A protein surface that mixes acidic and hydrophobic side chains poses a double problem. Covering a carboxylate strips away its water, a cost that polar partners must repay, while covering a nonpolar patch pays only if the shapes fit. The site considered here, on a transcription regulator TrmB N-terminal domain-containing protein from Thermoplasmata, has both kinds of surface.

The target sequence is: MFTWIFGENPFVKVLDFMTDHLDYDYSVSDIAEYSEVSRPSVYRVLPALLEKGIIAKTREVGNSTMYKLDTGNSVVRQMLKFDFELSRLIAESEKVPQATVQKTSAKKNARPQTRHSGVATFS

The starting design, a 65-residue minibinder, is: MSEEERRDFERYARELRKFPPPTVKIFDLGDGRVLIRRKDYKRDEYLFIIASRAVYEALRREVLQ

Folding the sequences together gives this model.
Amino acid sequence: MFTWIFGENPFVKVLDFMTDHLDYDYSVSDIAEYSEVSRPSVYRVLPALLEKGIIAKTREVGNSTMYKLDTGNSVVRQMLKFDFELSRLIAESEKVPQATVQKTSAKKNARPQTRHSGVATFS
Amino acid sequence: MSEEERRDFERYARELRKFPPPTVKIFDLGDGRVLIRRKDYKRDEYLFIIASRAVYEALRREVLQ
């Protein structure tokens, strides 16, 4: 949910990907591909994520360093709780449909045409 | 499953099939319900579903891989 609330910049996109995939480690190439951020941008944002203890190095595979979300960090656990609670609030509101987030234009979210119990779509 | 749950299954299966199969997050709500969140990373779109345990188990077997 982080790109939905905070925007589509490289730092938030990498954070959002890593928090969605907390059970696995990833190379820089994996992170770039799946978060849709250029490799140079991933290299630019990784130091801050490492310094804050949000991610950690796990292993070396060939010439690649692997990274994983550090769920042992209490800050990370609070971020995951926030992500869950935000998702719950959006999903439980019959009047607040599933949100579509565009990069810096989040207010351009599609509004639902039809709503089903427990399911919402934006158009 | 009840008739209402069967209708929910059909509706949620249809919605889930509209998107390419990216990673799905599953959250236990603690009250017997399950929250399914699906993000399409290319479109930056979210689908939210709250389902009974029975409906979720059916979706997991037949739609979620």
């Amino acid at each position: 949910m982080f790109t939905w609330i905070f925007g589509e910049n490289p730092f938030v996109k990498v954070l959002d990907f890593m928090t969605d995939h907390l059970d696995y480690d990833y190379s820089v190439s994996d992170i770039a591909e799946y978060s849709e951020v250029s490799r140079p941008s991933v290299y630019r944002v990784l130091p801050a994520l490492l310094e804050k203890g949000i991610i950690a190095k796990t292993r070396e595979v060939g010439n690649s360093t692997m990274y994983k979300l550090d769920t042992g960090n209490s800050v990370v656990r609070q971020m995951l709780k926030f992500d869950f609670e935000l998702s719950r609030l959006i999903a439980e509101s019959e009047k607040v449909p599933q949100a579509t987030v565009q990069k810096t234009s989040a207010k351009k979210n599609a509004r639902p045409q039809t709503r089903h119990s427990g399911v919402a779509t934006f158009s | 499953m009840s008739e209402e749950e069967r209708r929910d299954f059909e509706r949620y299966a249809r919605e889930l099939r509209k998107f390419p199969p990216p990673t799905v997050k599953i959250f236990d709500l603690g009250d017997g319900r399950v929250l399914i969140r699906r993000k399409d990373y290319k479109r930056d779109e979210y689908l939210f579903i709250i389902a009974s345990r029975a409906v979720y188990e059916a979706l997991r077997r037949e739609v979620l891989q």

All structures and binding outcomes here come from computation, and none has been measured in an experiment. Each candidate is made from the reference, the best design so far, and compared with it. Substitutions always refer to the binder.

## Candidate 1: Y12W, R37E, F48G

Together, Y12W, R37E and F48G are predicted to diminish binding sharply. The candidate has no reliable modelled pose, so only the old contacts can guide us. In the binder's second strand, R37 forms salt bridges with target D20 and D83 and a hydrogen bond to S87. In its third strand, F48 nestles against target M1, S87, I90 and A91, while Y12, in its first helix, touches target S117 and V119.

Glutamate would bring negative charge to an acidic patch, and glycine would leave a hydrophobic surface uncovered. Both are plausible causes, but neither is isolated. The starting design remains the reference.

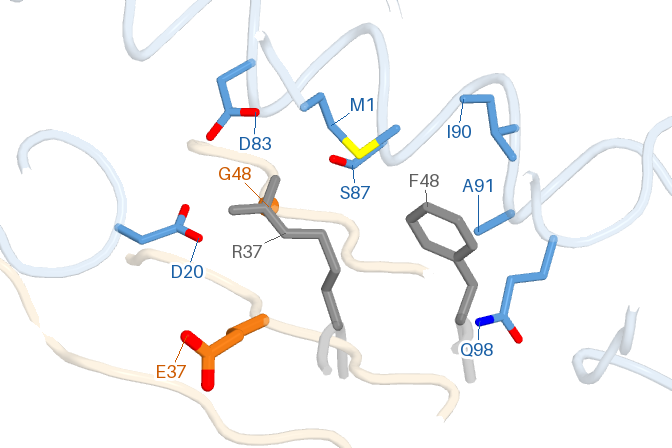
F48G and R37E laid onto the earlier pose near target M1, D20, D83, S87, I90 and A91, with old side chains gray, new ones orange and target residues blue. Dashes in these pictures mark polar contacts in a single prediction; the text goes by what most predictions agree on, which may be fewer bonds.

## Candidate 2: L35T

With L35T, the design is predicted to bind more weakly. Binder L35, in the second strand, rests against target S87; with threonine, the binder's placement becomes uncertain. A shorter, more polar side chain probably covers this stretch of target helix less well. Leucine stays.

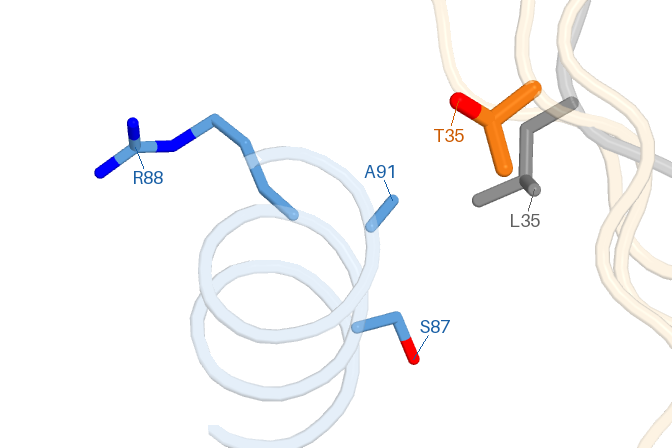
L35T beside target S87, R88 and A91.

## Candidate 3: K42F

K42F leaves predicted binding about the same. The loop lysine forms a salt bridge with target E36, whereas phenylalanine finds no lasting partner and the binder shifts. That bridge seems to contribute little, as is common when water competes for both charges. The reference is unchanged.

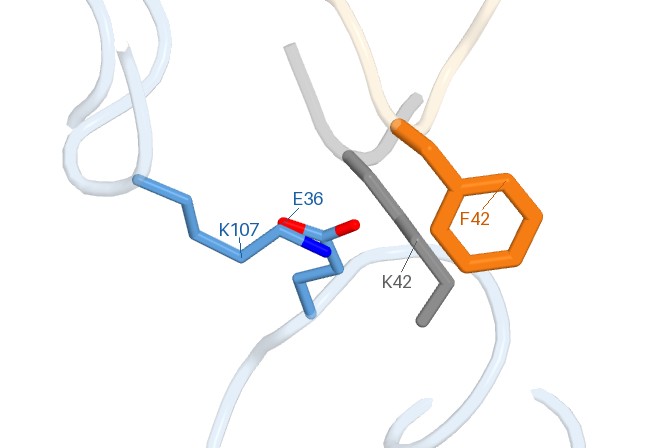
K42F with target E36 and K107.

## Candidate 4: Y12K, E45D, L47K

The combination of Y12K, E45D and L47K makes little difference to predicted binding. Binder position 12 loses its hydrogen bond to the target S117 backbone and its contact with V119. In the binder's third strand, E45 has no stable contact to lose, and L47 only grazes target V119 and A120. None of the new residues engages the target in the shifted pose, suggesting that the original side chains are dispensable here. The set is not adopted.

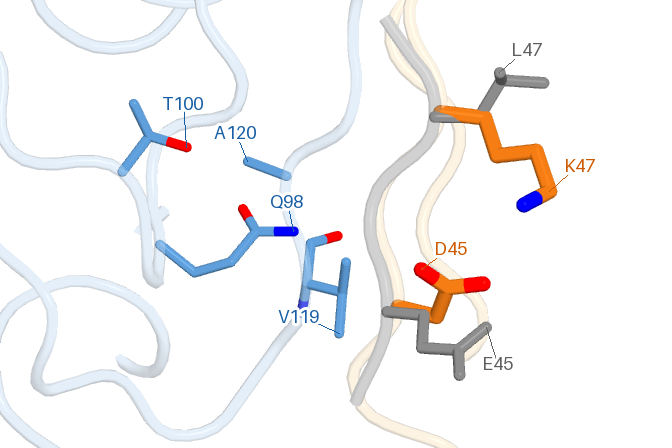
E45D and L47K near target Q98, T100, V119 and A120.

## Candidate 5: K39Q

The K39Q candidate is predicted to bind about as tightly as the reference. Binder K39, in the second strand, hydrogen-bonds to target T3 and pairs with D16. Glutamine merely brushes target D16 and D20 as the pose moves. The contacts do not explain why losing the charge costs so little. Lysine is retained.

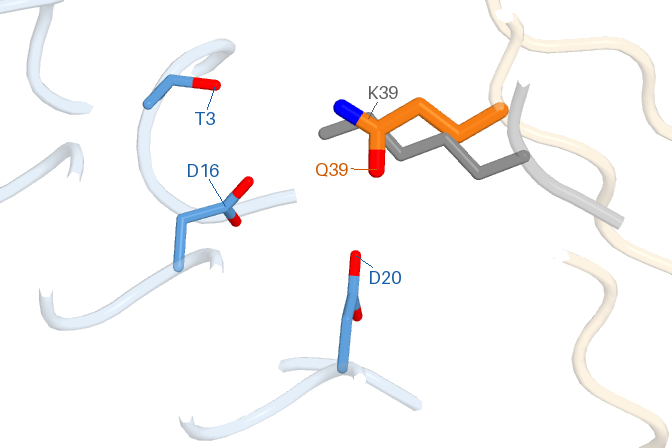
K39Q with target T3, D16 and D20.

## Candidate 6: Y41L

After Y41L, predicted binding is essentially unchanged. The loop tyrosine lies against target F17 and H21 and hydrogen-bonds to D20. In the altered pose, leucine makes only glancing contact with target Y34 and E36. A residue can evidently look well connected and still be replaceable. The reference keeps Y41.

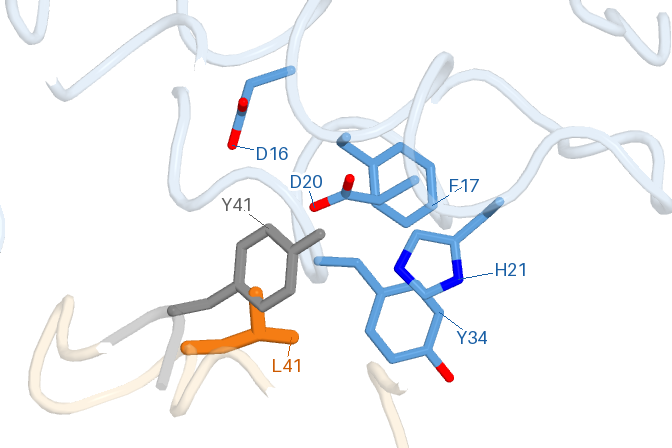
Y41L among target D16, F17, D20, H21 and Y34.

## Candidate 7: R11M

R11M has no appreciable effect on predicted binding. This arginine in the first helix only skims target S117, and methionine makes no persistent contact. As the binder moves, its L47 meets target V101, while its Y46 loses a hydrogen bond to target M1 and its I50 leaves target E92. These changes may offset one another. The substitution is set aside.

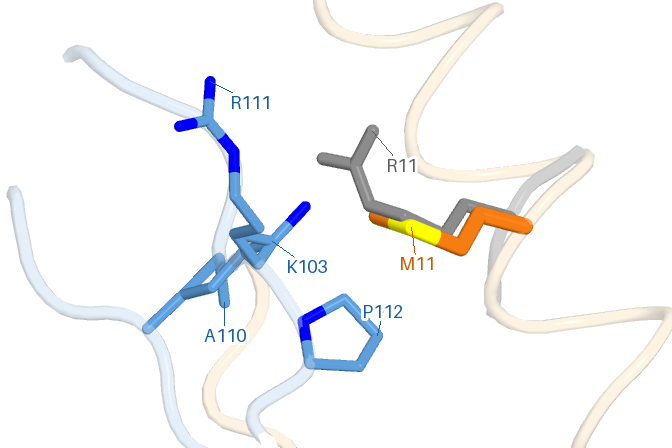
R11M, with the old binder laid onto the new pose, near target K103, A110, R111 and P112.

## Candidate 8: F48Y

F48Y is predicted to diminish binding. Tyrosine adds just a hydroxyl to the ring that sits among target M1, S87, I90 and A91, yet the complex can no longer be modelled with confidence. This largely nonpolar site may lack the room or a suitably placed partner for that hydroxyl. Phenylalanine stays.

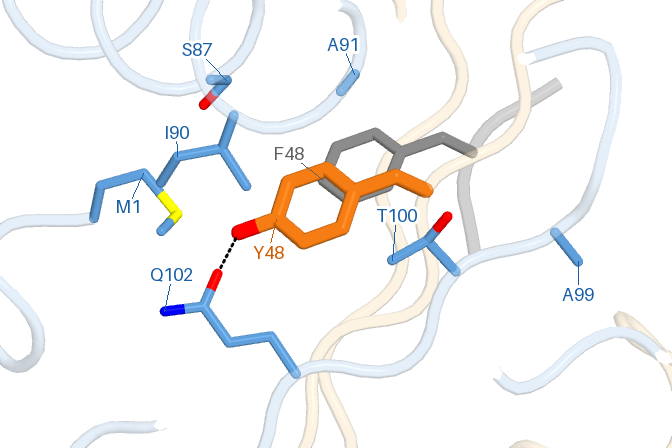
F48Y with target M1, S87, I90, A91 and their neighbours.

## Candidate 9: F27Q, D44N, Y46S

A candidate carrying F27Q, D44N and Y46S is predicted to bind more weakly. In the reference, first-strand F27 contacts target F84. On the third strand, D44 touches target T3 and E8, and binder Y46 lies against target M1 and hydrogen-bonds to its backbone. No dependable pose emerges for the candidate. Trading aromatic rings for smaller polar groups could cost packing, but the effects cannot be separated, and all are discarded.

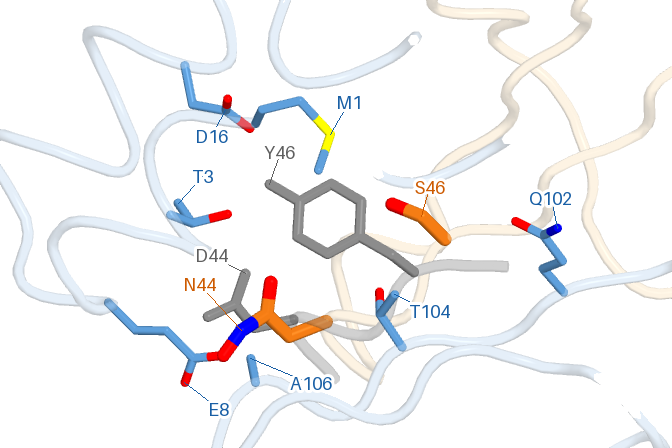
D44N and Y46S near target M1, T3, E8 and D16.

## Candidate 10: D44R

D44R is predicted to boost binding. The aspartate hydrogen-bonds to target T3 but sits close to the like charge of target E8. Arginine forms a salt bridge with E8 and gains a backbone hydrogen bond with target T104.

Turning repulsion into attraction is the likely benefit. It apparently outweighs the nearby positive charge of target K13 and the loss of the hydrogen bonds to target T3 and from binder Y46 to target M1. This candidate becomes the reference.

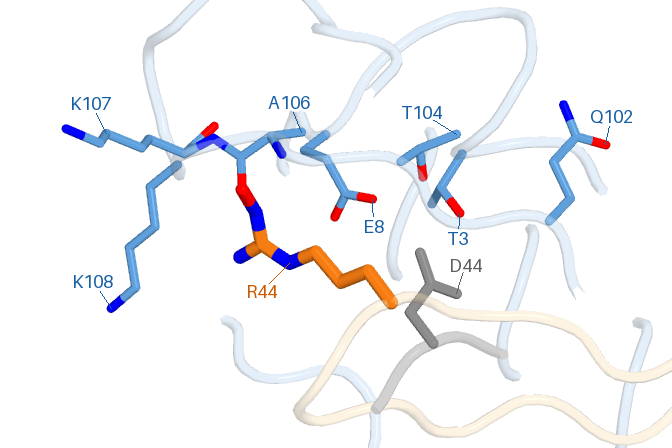
D44R with target T3, E8, T104 and nearby residues.

## Candidate 11: R11A, E15D, R44Y

Introducing R11A, E15D and R44Y is predicted to diminish binding. Neither helix position, 11 or 15, has a stable target contact before or after. The new tyrosine lies against target T3, E8 and K13 and hydrogen-bonds to the S35 backbone, but cannot form the E8 salt bridge. The pose also changes, with binder T23 releasing target H21 while binder P22 and Y41 gain hydrogen bonds to it. The lost charge pair is a reasonable, unproven explanation. The D44R design remains the reference.

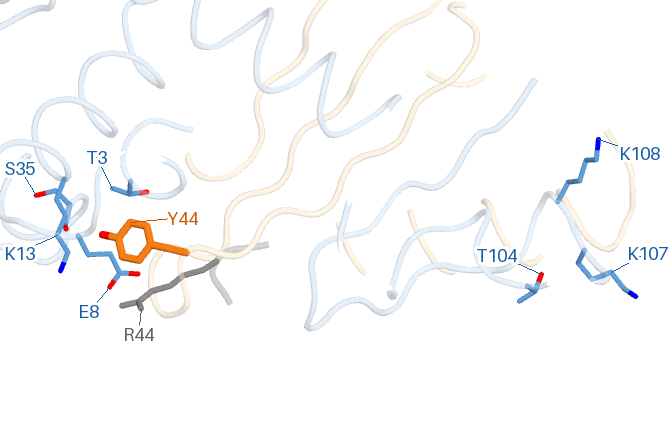
R44Y among target T3, E8, K13, S35 and T104.

## Candidate 12: F27V, K39M, I50R

With F27V, K39M and I50R, the design is predicted to bind far more weakly. Valine shrinks the side chain facing target F84, methionine removes the charge that pairs with target D16, and arginine puts a long, charged group where third-strand I50 meets target A91. The resulting pose is unreliable. Since K39Q is tolerated, suspicion leans toward the hydrophobic positions, although neither is tested alone. Nothing is carried forward.

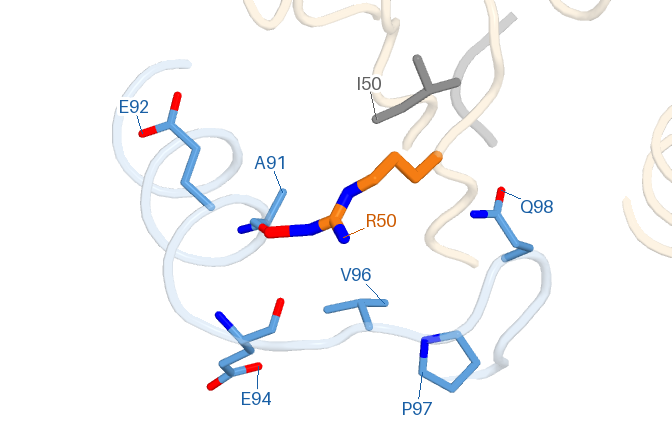
I50R near target A91, E92, E94 and V96.

## Candidate 13: K39R

On its own, K39R is predicted to diminish binding. Arginine keeps both the hydrogen bond to target T3 and the salt bridge with D16, although the binder shifts. These contacts offer no explanation for the decline. The reference retains lysine.

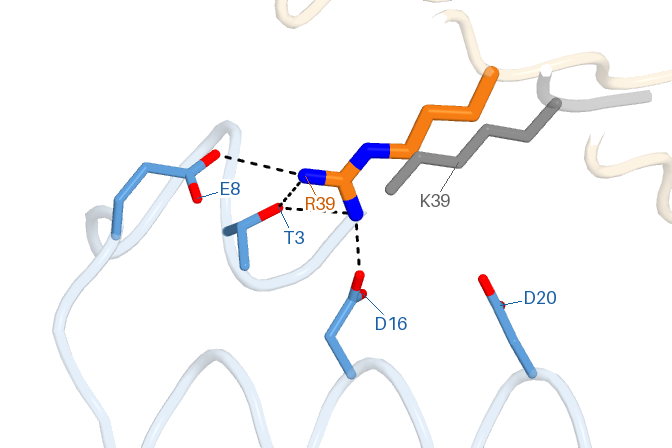
K39R with target T3, E8, D16 and D20.

## Candidate 14: R44Y, L47I, I49A

R44Y, L47I and I49A together are predicted to diminish binding greatly. In the current reference, binder R44 pairs with target E8, while binder L47 and I49 both touch target A99. The candidate cannot be placed confidently. Removing the charge while reshaping and trimming hydrophobic groups on the same strand may compound the damage, but the individual shares are unknown. The reference stands.

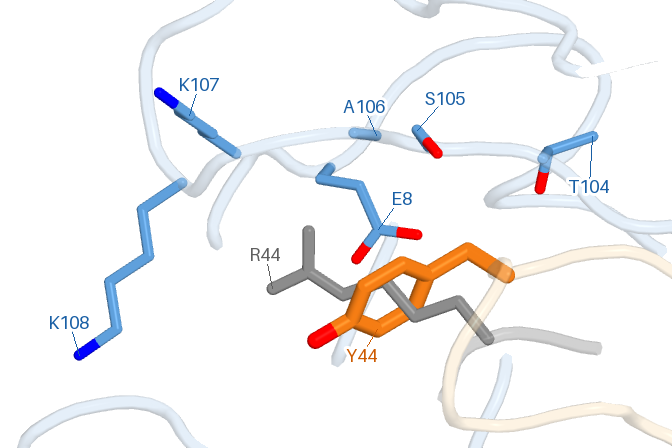
R44Y laid onto the earlier pose, near target E8, T104, K107 and K108.

## Candidate 15: L29M, K39R, R44H

The candidate with L29M, K39R and R44H is predicted to bind more weakly. Methionine preserves the loop's contacts with target F84 and R88, and binder R39 pairs with target D16 and D20 but loses the hydrogen bond to T3. Histidine keeps a backbone hydrogen bond with target T104 and lies against K107 and K108, giving up E8. A mostly neutral histidine is probably a poor stand-in for arginine, though K39R is also unfavorable alone. The set is dropped.

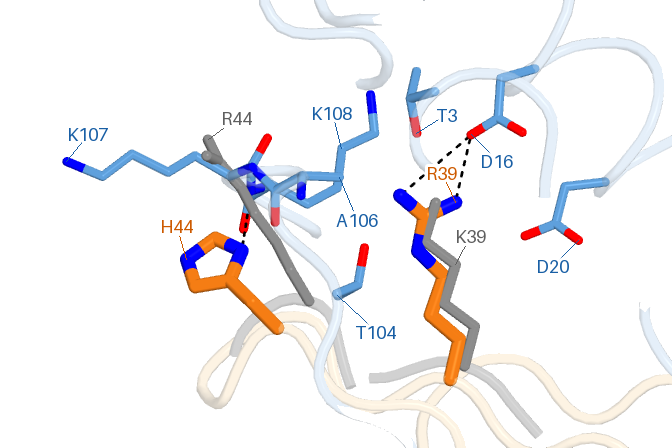
R44H and K39R with target T3, D16, D20, T104, K107 and K108.

## Candidate 16: E15F

Making E15F is predicted to diminish binding. The helix glutamate has no regular target partner, and phenylalanine only grazes target V101 in a displaced pose. The ring may gain too little burial to be useful, but the contacts leave the loss largely unexplained. Glutamate stays.

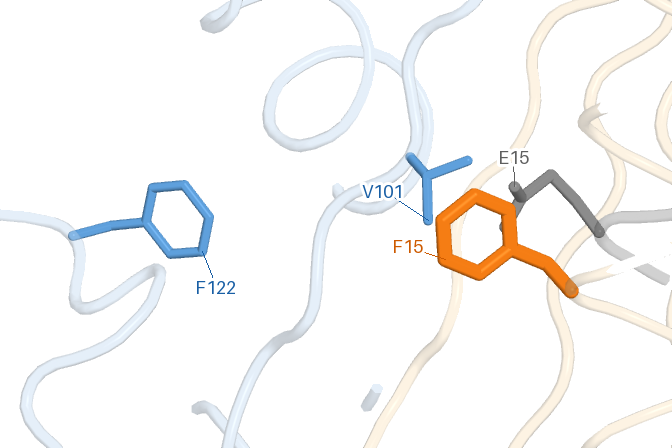
E15F near target V101 and F122.

## Candidate 17: P21N

With P21N, the design is predicted to bind more tightly. Neither residue at this loop position makes sustained contact with the target, so no direct interaction explains the gain. Proline restricts the backbone, and replacing it may let the loop settle differently, which would be consistent with the shift in pose. P21N joins D44R in the new reference.

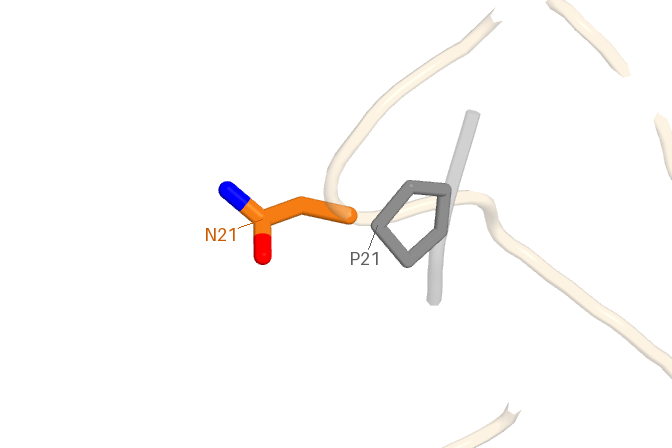
P21N, with no target residue close enough to be drawn.

## Candidate 18: K25R, K39R, E45I

Combining K25R, K39R and E45I is predicted to boost binding. In the first strand, R25 keeps the lysine's hydrogen bond to the target T19 backbone and its contact with D20, and adds a salt bridge with target D83. Binder R39 retains target T3 and D16 while also pairing with D20. Binder I45 rests against target S123, whereas the glutamate only brushed T104. The pose adjusts, bringing binder R11 and E15 to target S117 and V119, respectively.

Arginine's broad guanidinium group may help span the clustered aspartates. No substitution can take the credit alone, however, least of all K39R, which is unfavorable by itself in an earlier reference. All three are carried forward.

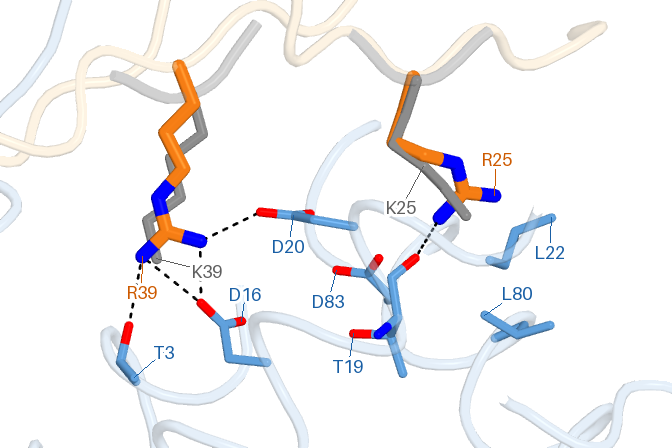
K25R and K39R with target T3, D16, T19, D20 and D83.

## The resulting design and its lessons

Candidate 18 is the best design overall and is predicted to bind far more tightly than the start, with a confidently modelled interface. It carries P21N, K25R, K39R, D44R and E45I.

Its sequence is: MSEEERRDFERYARELRKFPNPTVRIFDLGDGRVLIRRRDYKRRIYLFIIASRAVYEALRREVLQ

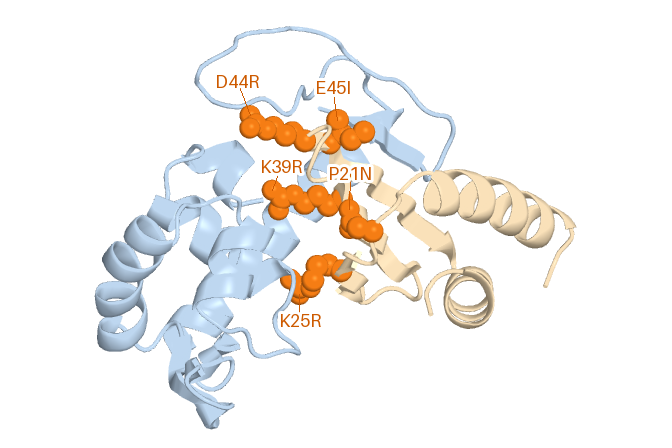
The whole final complex, with the target pale blue, the binder pale orange and side chains that differ from the start shown as orange spheres.

The predictions favor a binder sheet that presents positive charge to target D16, D20 and D83. Binder R25, R37 and R39 fill this role, although arginine at 39 is favored only in combination. At binder position 44, arginine is preferred to aspartate, probably because of target E8, but that salt bridge is not a stable feature of the final model. Asparagine is preferred to proline at binder position 21, apparently through an indirect effect.

Beside the charged patch, the predictions favor well-fitted hydrophobic side chains. The clearest cases are binder F48, against target M1, S87, I90, A91 and F122, and binder L35, against target S87, R88 and A91. Aromatic residues at binder positions 27 and 46 and isoleucines at 49 and 50 also appear worth keeping, on the weaker evidence of grouped substitutions. In the final model, binder Y46 and F48 additionally form backbone hydrogen bonds with target F122 and A120.

Binder positions 11, 12, 41 and 42 each tolerate a substitution in the starting design and seem less demanding. What the predictions argue against is placing acidic side chains opposite the target's carboxylates, and shrinking or adding polarity to the hydrophobic centre of the sheet.